# Point mutations in a nanobody against an Aggregatilinea response regulator

Target, a response regulator from Aggregatilinea (possibly one domain of it): MLKVERMATILIIEDELVLQRTLRRLLELEGHIVIAADNGIHGVKAAQEHKPDLIFCDIRMPALDGYGTLARLQQSQATASIPFVFMTAKASRTDIEQGLSLGIDNYLTKPFEASELLTIVNDKLYPG

Starting nanobody, numbered sequentially along the chain shown: QVKLEESGGGLVQAGGSLRLSCAASGSEIYWPWPGWFRQAPGKEREFVADIDISLPPMYYADSVKGRFTIYRDNYKNTVYLQMNSLKPEDTAVYYCNAQDLLPIIGYWGQGTQVTVSS

Structure prediction before any mutation:
């Protein structure tokens, strides 16, 4: 039986280029369109331009970090409601509490497995 | 621990060709999308090409399509980048890369210099 797939547009904001490309390949294999940005400033612009269905964003990036990126996206009605997931090398209690105060309920802790990524994608795109 | 070693860089005149090699060593090696990035002086590192373990597809940056060919030899754990019709703007340090998926971890080589003179 062929699975009827709903194609989604997913934005990856990640400055480590091998990880960025790997995430693109994994998500494209699942039938999604992937937009990539290598920093938070480019990520905000990409989100405004493409209106993705889901955003993954590294917390630690030079210039505009993941929290700054989220804050800018929350300033516009067009991008404020897009599901947003942080990626982080360590999810300290402070990071978790700060994310919760901004409405973020899921994190990907690096290093993570492909199955962890795909589970979050499914949960955020197809709640229920 | 996986180690990646690039070779084959050098000085070449515009219009010429070079073949880069990237040999992987270490314990069990699984790299589903080995590839190449490059970094010119004063510029950010950019994607050049990668190849899927299940051949095809190969993916190329628009700037190199039709001129560069990526291929792999799984018996030798080696990935190659054949660069033809080289231009001065191809001058850069070329970096090989690989990944694991369990968990997702990326690896870089140390880079090999390619210089294309006009």
């Amino acid at each position: 039986m062929l699975k009827v797939e709903r194609m989604a547009t997913i934005l990856i904001i990640e400055d480590e280029l091998v990880l960025q490309r790997t995430l693109r390949r994994l998500l494209e294999l699942e039938g999604h369109i992937v937009i990539a940005a290598d920093n938070g400033i480019h990520g905000v612009k990409a989100a405004q331009e493409h209106k993705p269905d889901l955003i993954f964003c590294d917390i630690r990036m030079p210039a505009l970090d993941g929290y700054g990126t989220l804050a800018r996206l929350q300033q516009s009605q067009a991008t404020a409601s897009i599901p947003f997931v942080f990626m982080t090398a360590k999810a300290s209690r402070t990071d978790i509490e700060q994310g919760l105060s901004l409405g973020i309920d899921n994190y990907l802790t690096k290093p993570f497995e492909a199955s962890e990524l795909l589970t979050i994608v499914n949960d955020k795109l197809y709640p229920g | 621990q996986v180690k990646l070693e690039e070779s084959g860089g050098g000085l070449v005149q515009a219009g010429g060709s070079l073949r880069l090699s990237c040999a992987a060593s270490g314990s069990e090696i699984y790299w589903p999308w080995p590839g190449w990035f490059r970094q010119a002086p004063g510029k950010e590192r950019e994607f050049v090409a990668d190849i899927d373990i299940s051949l095809p597809p190969m993916y190329y940056a628009d700037s190199v399509k039709g001129r560069f060919t990526i291929y792999r030899d799984n018996y030798k754990n080696t990935v190659y980048l054949q660069m033809n019709s080289l231009k001065p703007e191809d001058t850069a340090v070329y970096y090989c890369n690989a990944q694991d998926l369990l968990p997702i971890i990326g690896y870089w080589g140390q880079g090999t210099q390619v210089t294309v003179s006009s």

Every structure and every effect below was computed from a modelled interface, and none of it has been confirmed by experiment.

## 1. Ile104 to Phe

The binder with Ile104 to Phe was predicted to underperform the current lead, here the starting nanobody, by a wide margin. Ile104 sits in CDR3. In the lead, its side chain rested against the target's Thr22, Leu26, Phe112 and Glu113, while its backbone hydrogen-bonded with the backbone of Phe112. The mutant could not be placed on the target with any confidence, so there are no new contacts to compare. Phe is also hydrophobic, but it is bulkier and flat, so a likely reason is that the space filled by Ile does not readily take a ring. The starting nanobody remained the lead.

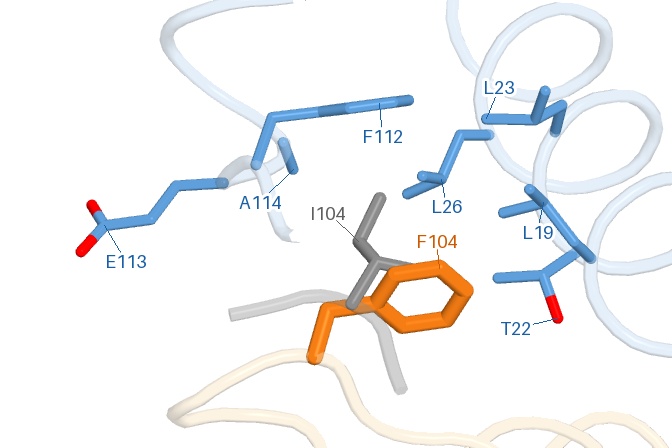
Close-up of Ile104 to Phe laid onto the earlier design's pose, with the old side chain in gray, the new one in orange and target residues including Leu26, Phe112 and Glu113 in blue. In every panel, a dashed line is a polar contact in that particular model; the text goes by what most predictions agree on, which may be fewer bonds.

## 2. Ile104 to Leu

With Ile104 to Leu, the binder appeared to bind the target much less tightly, according to the prediction. This is the same CDR3 position, with the same neighbors on the target: Thr22, Leu26, Phe112 and Glu113. Leu has the same number of carbons as Ile and is just as greasy, yet the model again found no placement it could trust. Since hydrophobicity barely changed, the shape of the side chain is the more likely culprit: Ile branches right next to the backbone, and Leu branches one carbon further out. The lead was unchanged.

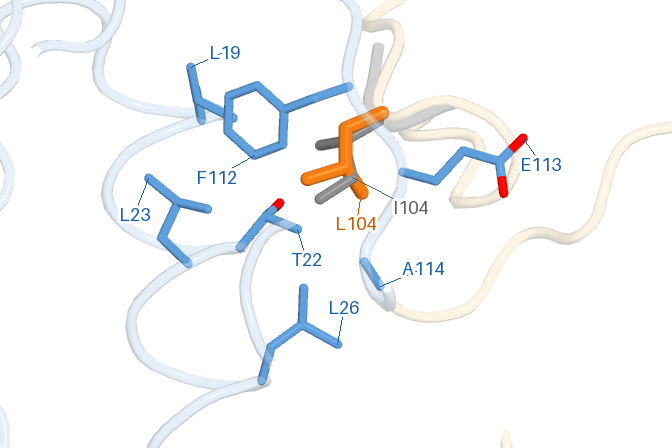
Close-up of Ile104 to Leu, with the target's Thr22, Leu26, Phe112 and Glu113 among the residues drawn.

## 3. Ile105 to Leu and Gly106 to Pro

The binder was changed by Ile105 to Leu together with Gly106 to Pro. What followed for predicted binding was a plain impairment. Both residues are in CDR3, just after Ile104, and in the lead each made only marginal contact, Ile105 with the target's Pro111 and Gly106 with its Val18. In the double mutant, Leu105 settled more firmly against Pro111, while Pro106 gained nothing of note. The losses were elsewhere: the binder's Trp108 gave up its hydrogen bond to the target's Glu16, and Phe37 moved off Arg21 and onto Val18. Pro is much stiffer than Gly, which may have disturbed the loop, but the two mutations were not separated. The lead stayed as it was.

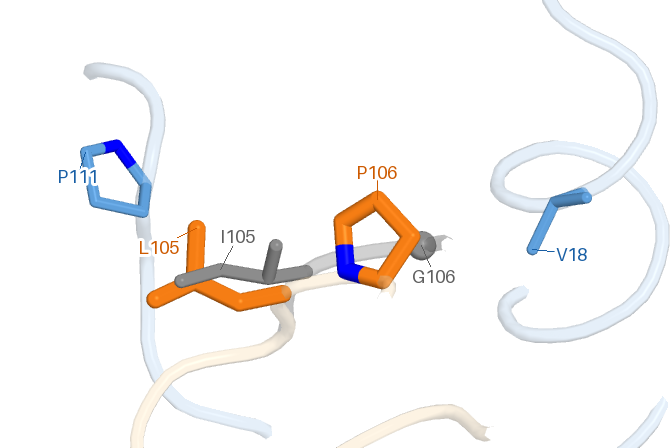
Close-up of Ile105 to Leu and Gly106 to Pro, with the target's Val18 and Pro111.

## 4. Pro103 to Ala and Ile105 to Ser

In the model, Pro103 to Ala plus Ile105 to Ser rendered the binder far less sticky toward the target. Pro103, in CDR3, had been lying against the target's Pro111 and Phe112, a small hydrophobic patch. Ile105 had only grazed Pro111. The mutant gave no reliable pose, so its contacts can't be read. Both changes trim hydrophobic surface, and Ser adds a polar group, which probably suits this greasy patch poorly. Which of the two mattered more can't be told from this mutant. The current lead was kept.

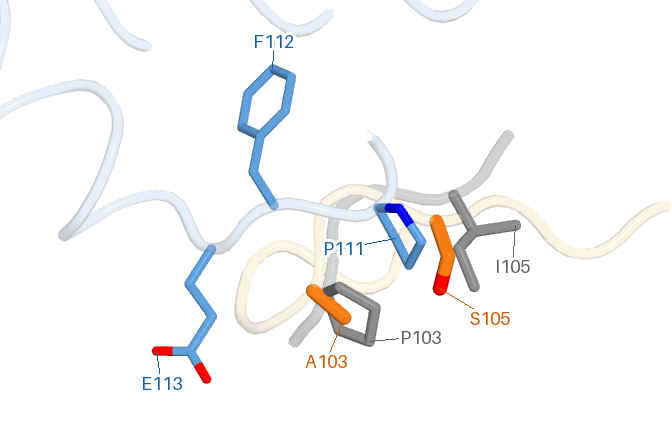
Close-up of Pro103 to Ala and Ile105 to Ser, with the target's Pro111, Phe112 and Glu113.

## 5. Leu102 to Met and Pro103 to Ile

Binding was evaluated for Leu102 to Met with Pro103 to Ile, which hurt it badly in the prediction. Leu102 is the CDR3 residue just before Pro103, and in the lead it made only slight contact with the target's Glu113. Pro103 again started out against Pro111 and Phe112. Both replacements are hydrophobic, so this was no loss of greasy character, yet the model lost confidence in where the binder sits. One possible reason is that Ile lacks the rigid ring of Pro, leaving the loop freer to move, though the pair can't say which mutation was responsible. The lead did not change.

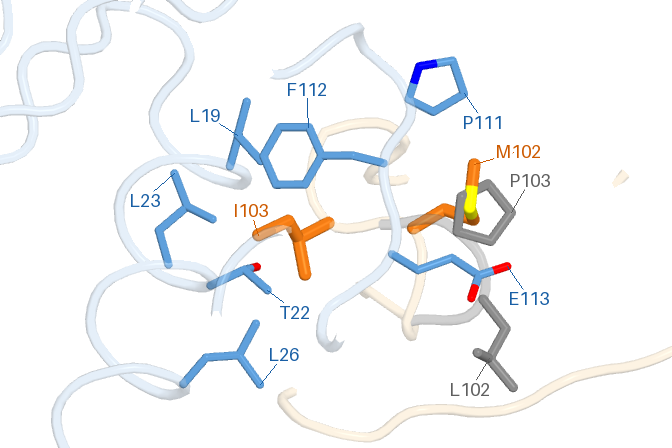
Close-up of Leu102 to Met and Pro103 to Ile laid onto the earlier design's pose, with target residues including Pro111, Phe112 and Glu113.

## 6. Leu102 to Glu and Ile104 to Phe

The binder with Leu102 to Glu and Ile104 to Phe was predicted to underperform the current lead, though by less than Ile104 to Phe had on its own. This time there was a pose to look at. Phe104 kept its backbone hydrogen bond with the target's Phe112 and reached more residues than Ile had, adding Leu19, Leu23, Ala114 and Leu117 but losing Leu26. The backbone of the neighboring Leu101 also picked up a hydrogen bond with that of Ala114. Against that, Glu102 put a negative charge near the target's Glu113, also negative, and Trp108 lost its hydrogen bond to Glu16. That lost bond may be part of the cost, since the longer contact list did not rescue the ranking. The lead stood.

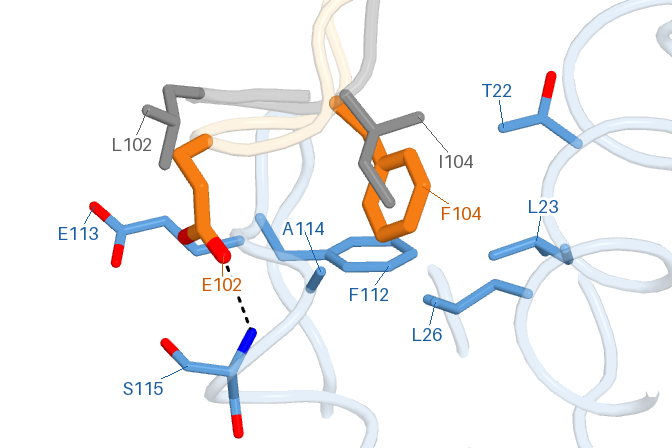
Close-up of Leu102 to Glu and Ile104 to Phe, with target residues including Thr22, Phe112, Glu113 and Ala114.

## 7. Asp50 to Asn

With Asp50 to Asn, the binder appeared to bind the target less tightly, again as a prediction. Asp50 is in CDR2, and in the lead its negative side chain formed salt bridges with two positive target residues, Arg21 and Arg25. Asn is nearly the same size but carries no charge, so it can't form a salt bridge with either. The mutant's pose was not trustworthy, but the loss of charge is the natural explanation for the drop. The lead kept Asp50.

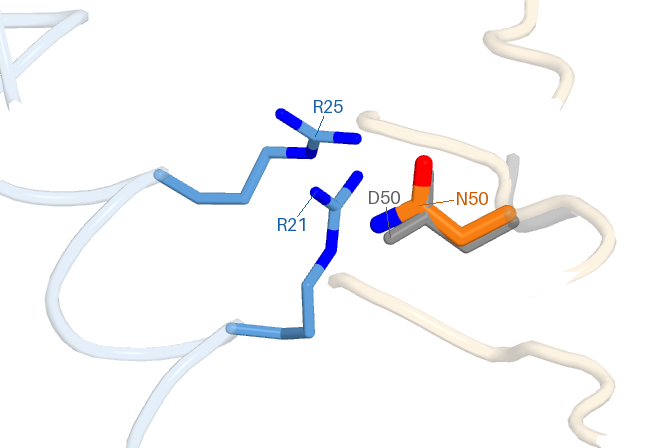
Close-up of Asp50 to Asn laid onto the earlier design's pose, with the target's Arg21 and Arg25.

## 8. Leu102 to Asp

The binder was changed by Leu102 to Asp alone. What followed for predicted binding was a clear enhancement. On charge alone this is puzzling, because Asp102 sits near the target's Glu113 and both are negative. The visible gains were next door in CDR3: the backbone of Leu101 formed a hydrogen bond with that of the target's Ala114, and Ile104 now touched Ala114 as well. Those extra contacts may outweigh the charge clash, although the model doesn't show why Asp should bring them about. This mutant became the current lead, so Asp102 was carried forward.

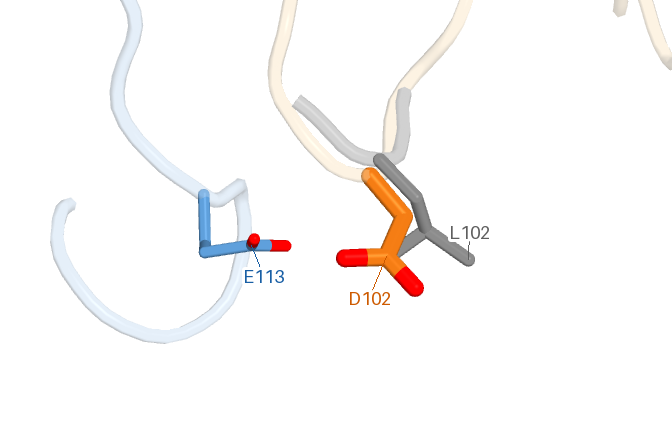
Close-up of Leu102 to Asp, with the target's Glu113.

## 9. Pro103 to Glu

In the model, Pro103 to Glu, made on the new lead, rendered the binder far less sticky toward the target. In this lead Pro103 lay against the target's Pro111, Phe112 and Glu113. The mutant had no dependable pose. Glu would bring a negative charge to a spot that is partly hydrophobic and already has the target's own Glu113 beside it, which is probably unfavorable on both counts. The lead with Asp102 was retained.

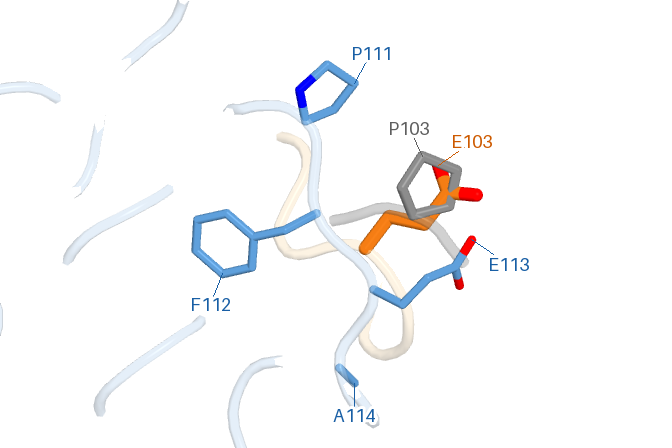
Close-up of Pro103 to Glu laid onto the earlier design's pose, with the target's Pro111, Phe112, Glu113 and Ala114.

## 10. Pro103 to Ile

Binding was evaluated for Pro103 to Ile by itself, which hurt it severely in the prediction. The starting contacts were the same three: Pro111, Phe112 and Glu113 on the target. Ile should be at home beside Pro111 and Phe112 as far as polarity goes, but the model could not settle on a position for the binder. That points to something particular to Pro, perhaps its rigidity, rather than to hydrophobicity alone. The lead was not replaced.

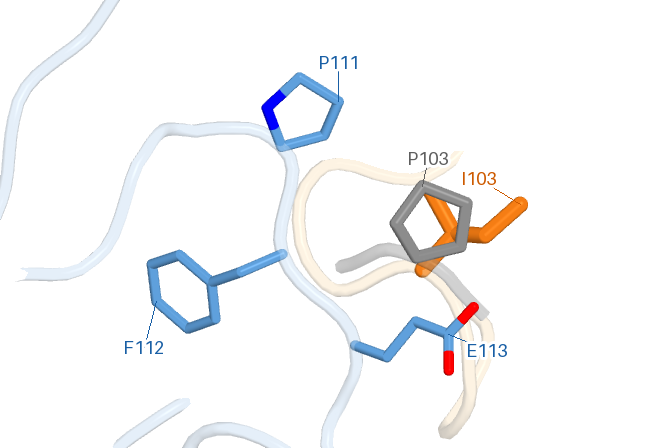
Close-up of Pro103 to Ile, with the target's Pro111, Phe112 and Glu113.

## 11. Trp33 to Arg

The binder with Trp33 to Arg was predicted to underperform the current lead by a wide margin. Trp33 is in CDR1, and its large aromatic side chain covered the target's Thr22, Arg25 and Leu26. No believable pose came out for the mutant. Arg is long but positively charged, so it would give up the broad greasy surface that Leu26 favors and bring a like charge toward Arg25. Repulsion there is a reasonable guess at the cause. Trp33 stayed in the lead.

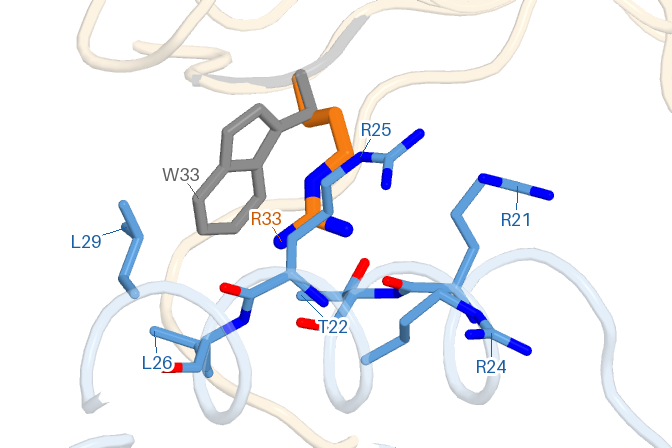
Close-up of Trp33 to Arg laid onto the earlier design's pose, with target residues including Thr22, Arg25, Leu26 and Leu29.

## 12. Tyr59 to Gly

With Tyr59 to Gly, the binder appeared to bind the target less tightly, by the model's estimate. Tyr59 is in CDR2, where its ring lay against the target's Arg25. Gly has no side chain, and only a trace of that contact survived. Two other binder residues also lost ground: Gln99 came away from Thr22, and Trp108 from Leu17. The simplest reading is that an aromatic ring beside Arg25 was worth having and nothing replaced it. The lead was unchanged.

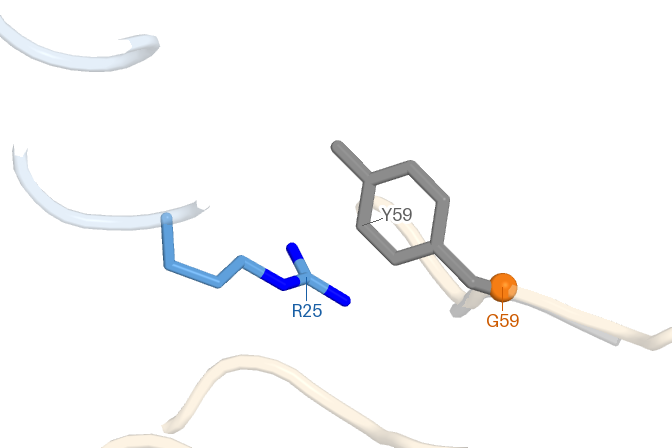
Close-up of Tyr59 to Gly, with the target's Arg25.

## 13. Pro57 to Asp and Met58 to Thr

The binder was changed by Pro57 to Asp together with Met58 to Thr. What followed for predicted binding was a clear enhancement. Both positions are in CDR2, close in sequence to Tyr59, but neither made a steady contact with the target before the change, and neither did afterwards. The contacts therefore don't explain the gain, and nothing here separates one mutation from the other. The double mutant became the current lead, now carrying Asp57, Thr58 and Asp102.

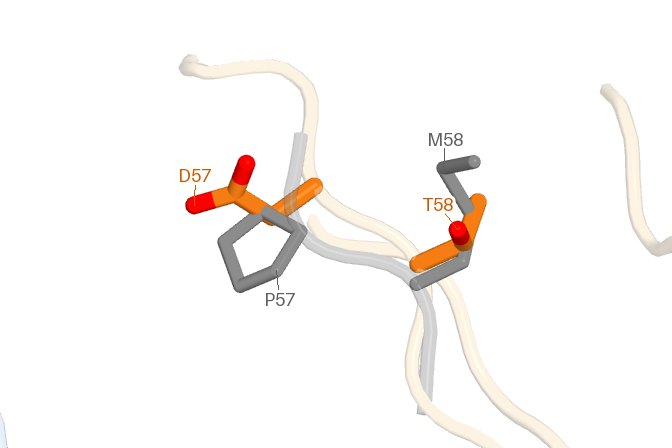
Close-up of Pro57 to Asp and Met58 to Thr, with no target residue near enough to be drawn.

## 14. Asp52 to Leu and Pro103 to Thr

In the model, Asp52 to Leu plus Pro103 to Thr rendered the binder far less sticky toward the target. Asp52, in CDR2, had no steady partner on the target, whereas Pro103 was still seated against Pro111, Phe112 and Glu113. The mutant could not be docked convincingly. Thr is more polar than Pro and lacks its ring, so it may suit Pro111 and Phe112 less well, but a contribution from Leu52 can't be excluded. The lead held.

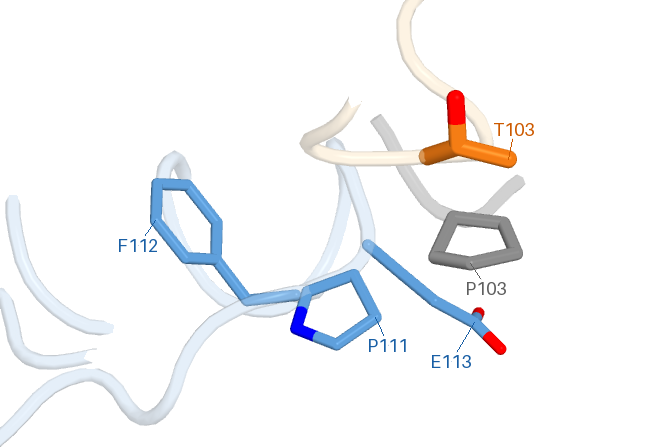
Close-up of Pro103 to Thr, from the mutant that also carried Asp52 to Leu, laid onto the earlier design's pose with the target's Pro111, Phe112 and Glu113.

## 15. Asp100 to Asn and Ile104 to Phe

Binding was evaluated for Asp100 to Asn with Ile104 to Phe, which hurt it badly in the prediction. Asp100 is in CDR3 and had no steady contact with the target. Ile104 had plenty: Leu19, Thr22, Leu26, Phe112, Glu113 and Ala114, plus the backbone hydrogen bond with Phe112. The pose was lost to uncertainty once more. The bulk of Phe is a plausible cause, given the first trial, but the removal of Asp100's charge was not tested alone. The lead was kept.

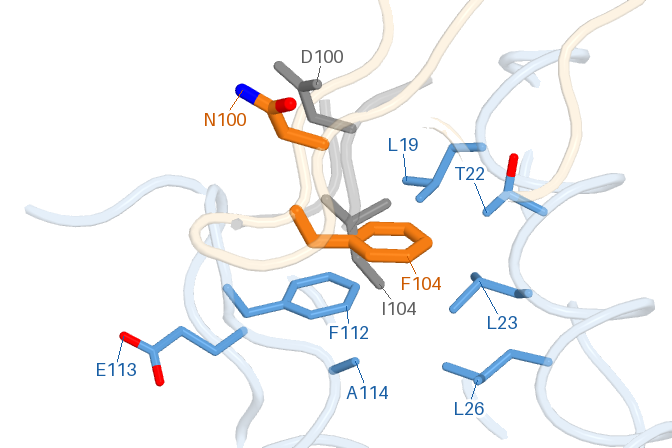
Close-up of Asp100 to Asn and Ile104 to Phe, with target residues including Leu19, Leu26, Phe112 and Ala114.

## 16. Gln99 to Ala and Ile104 to Phe

The binder with Gln99 to Ala and Ile104 to Phe was predicted to underperform the current lead by a wide margin. Gln99, in CDR3, had a hydrogen bond to the target's Thr22 and lay against it too. Ala is too small and too nonpolar to make that bond. Ile104 had the same broad set of contacts as in the previous trial. With no reliable pose, the damage can't be divided between the lost hydrogen bond and the bulkier residue at 104. The lead from trial 13 therefore finished as the overall best.

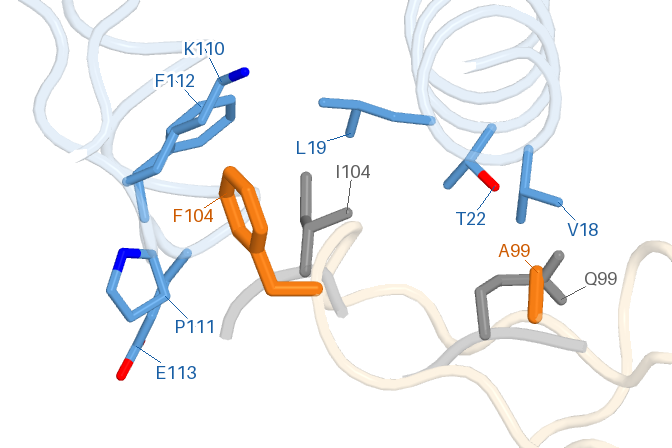
Close-up of Gln99 to Ala and Ile104 to Phe, with target residues including Thr22, Pro111, Phe112 and Glu113.

## The final design

The best design differs from the start by Pro57 to Asp, Met58 to Thr and Leu102 to Asp. It was predicted to be far better than the starting nanobody, with moderate confidence in the modelled interface.

Final nanobody: QVKLEESGGGLVQAGGSLRLSCAASGSEIYWPWPGWFRQAPGKEREFVADIDISLPDTYYADSVKGRFTIYRDNYKNTVYLQMNSLKPEDTAVYYCNAQDLDPIIGYWGQGTQVTVSS

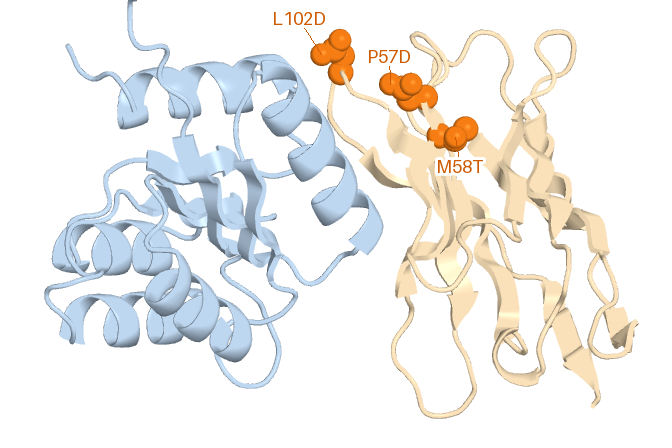
The whole final complex, with the target in pale blue, the binder in pale orange and the side chains that differ from the start as orange spheres.

## What this target wants from a binder

The predictions favor a CDR3 that keeps Ile at 104 and Pro at 103. At 104, Leu alone and Phe alone both ranked far lower, and Phe never recovered the loss in combination. The spot beside Thr22, Leu26 and Phe112 seems to want a hydrophobic side chain of Ile's particular shape. At 103, next to Pro111 and Phe112, Glu and Ile each failed alone, and Ala and Thr failed in company, so being hydrophobic is not enough there.

The target's Arg21 and Arg25 call for a negative charge at position 50 and aromatic rings nearby. Asp50, Trp33 and Tyr59 all looked worth keeping, and the predictions advise against placing a positive charge at 33. Gln99 and Trp108 offer hydrogen bonds to Thr22 and Glu16 that are probably useful, though neither was tested in isolation.

Position 102 favored Asp, despite the nearby Glu113. Glu there was tried only alongside Phe104, so it has not had a fair comparison. Asp57 and Thr58 are favored as a pair, for reasons the contacts don't reveal. Changes at 105 and 106 were tried only in combinations, all of which ranked lower, so leaving them alone is the cautious choice.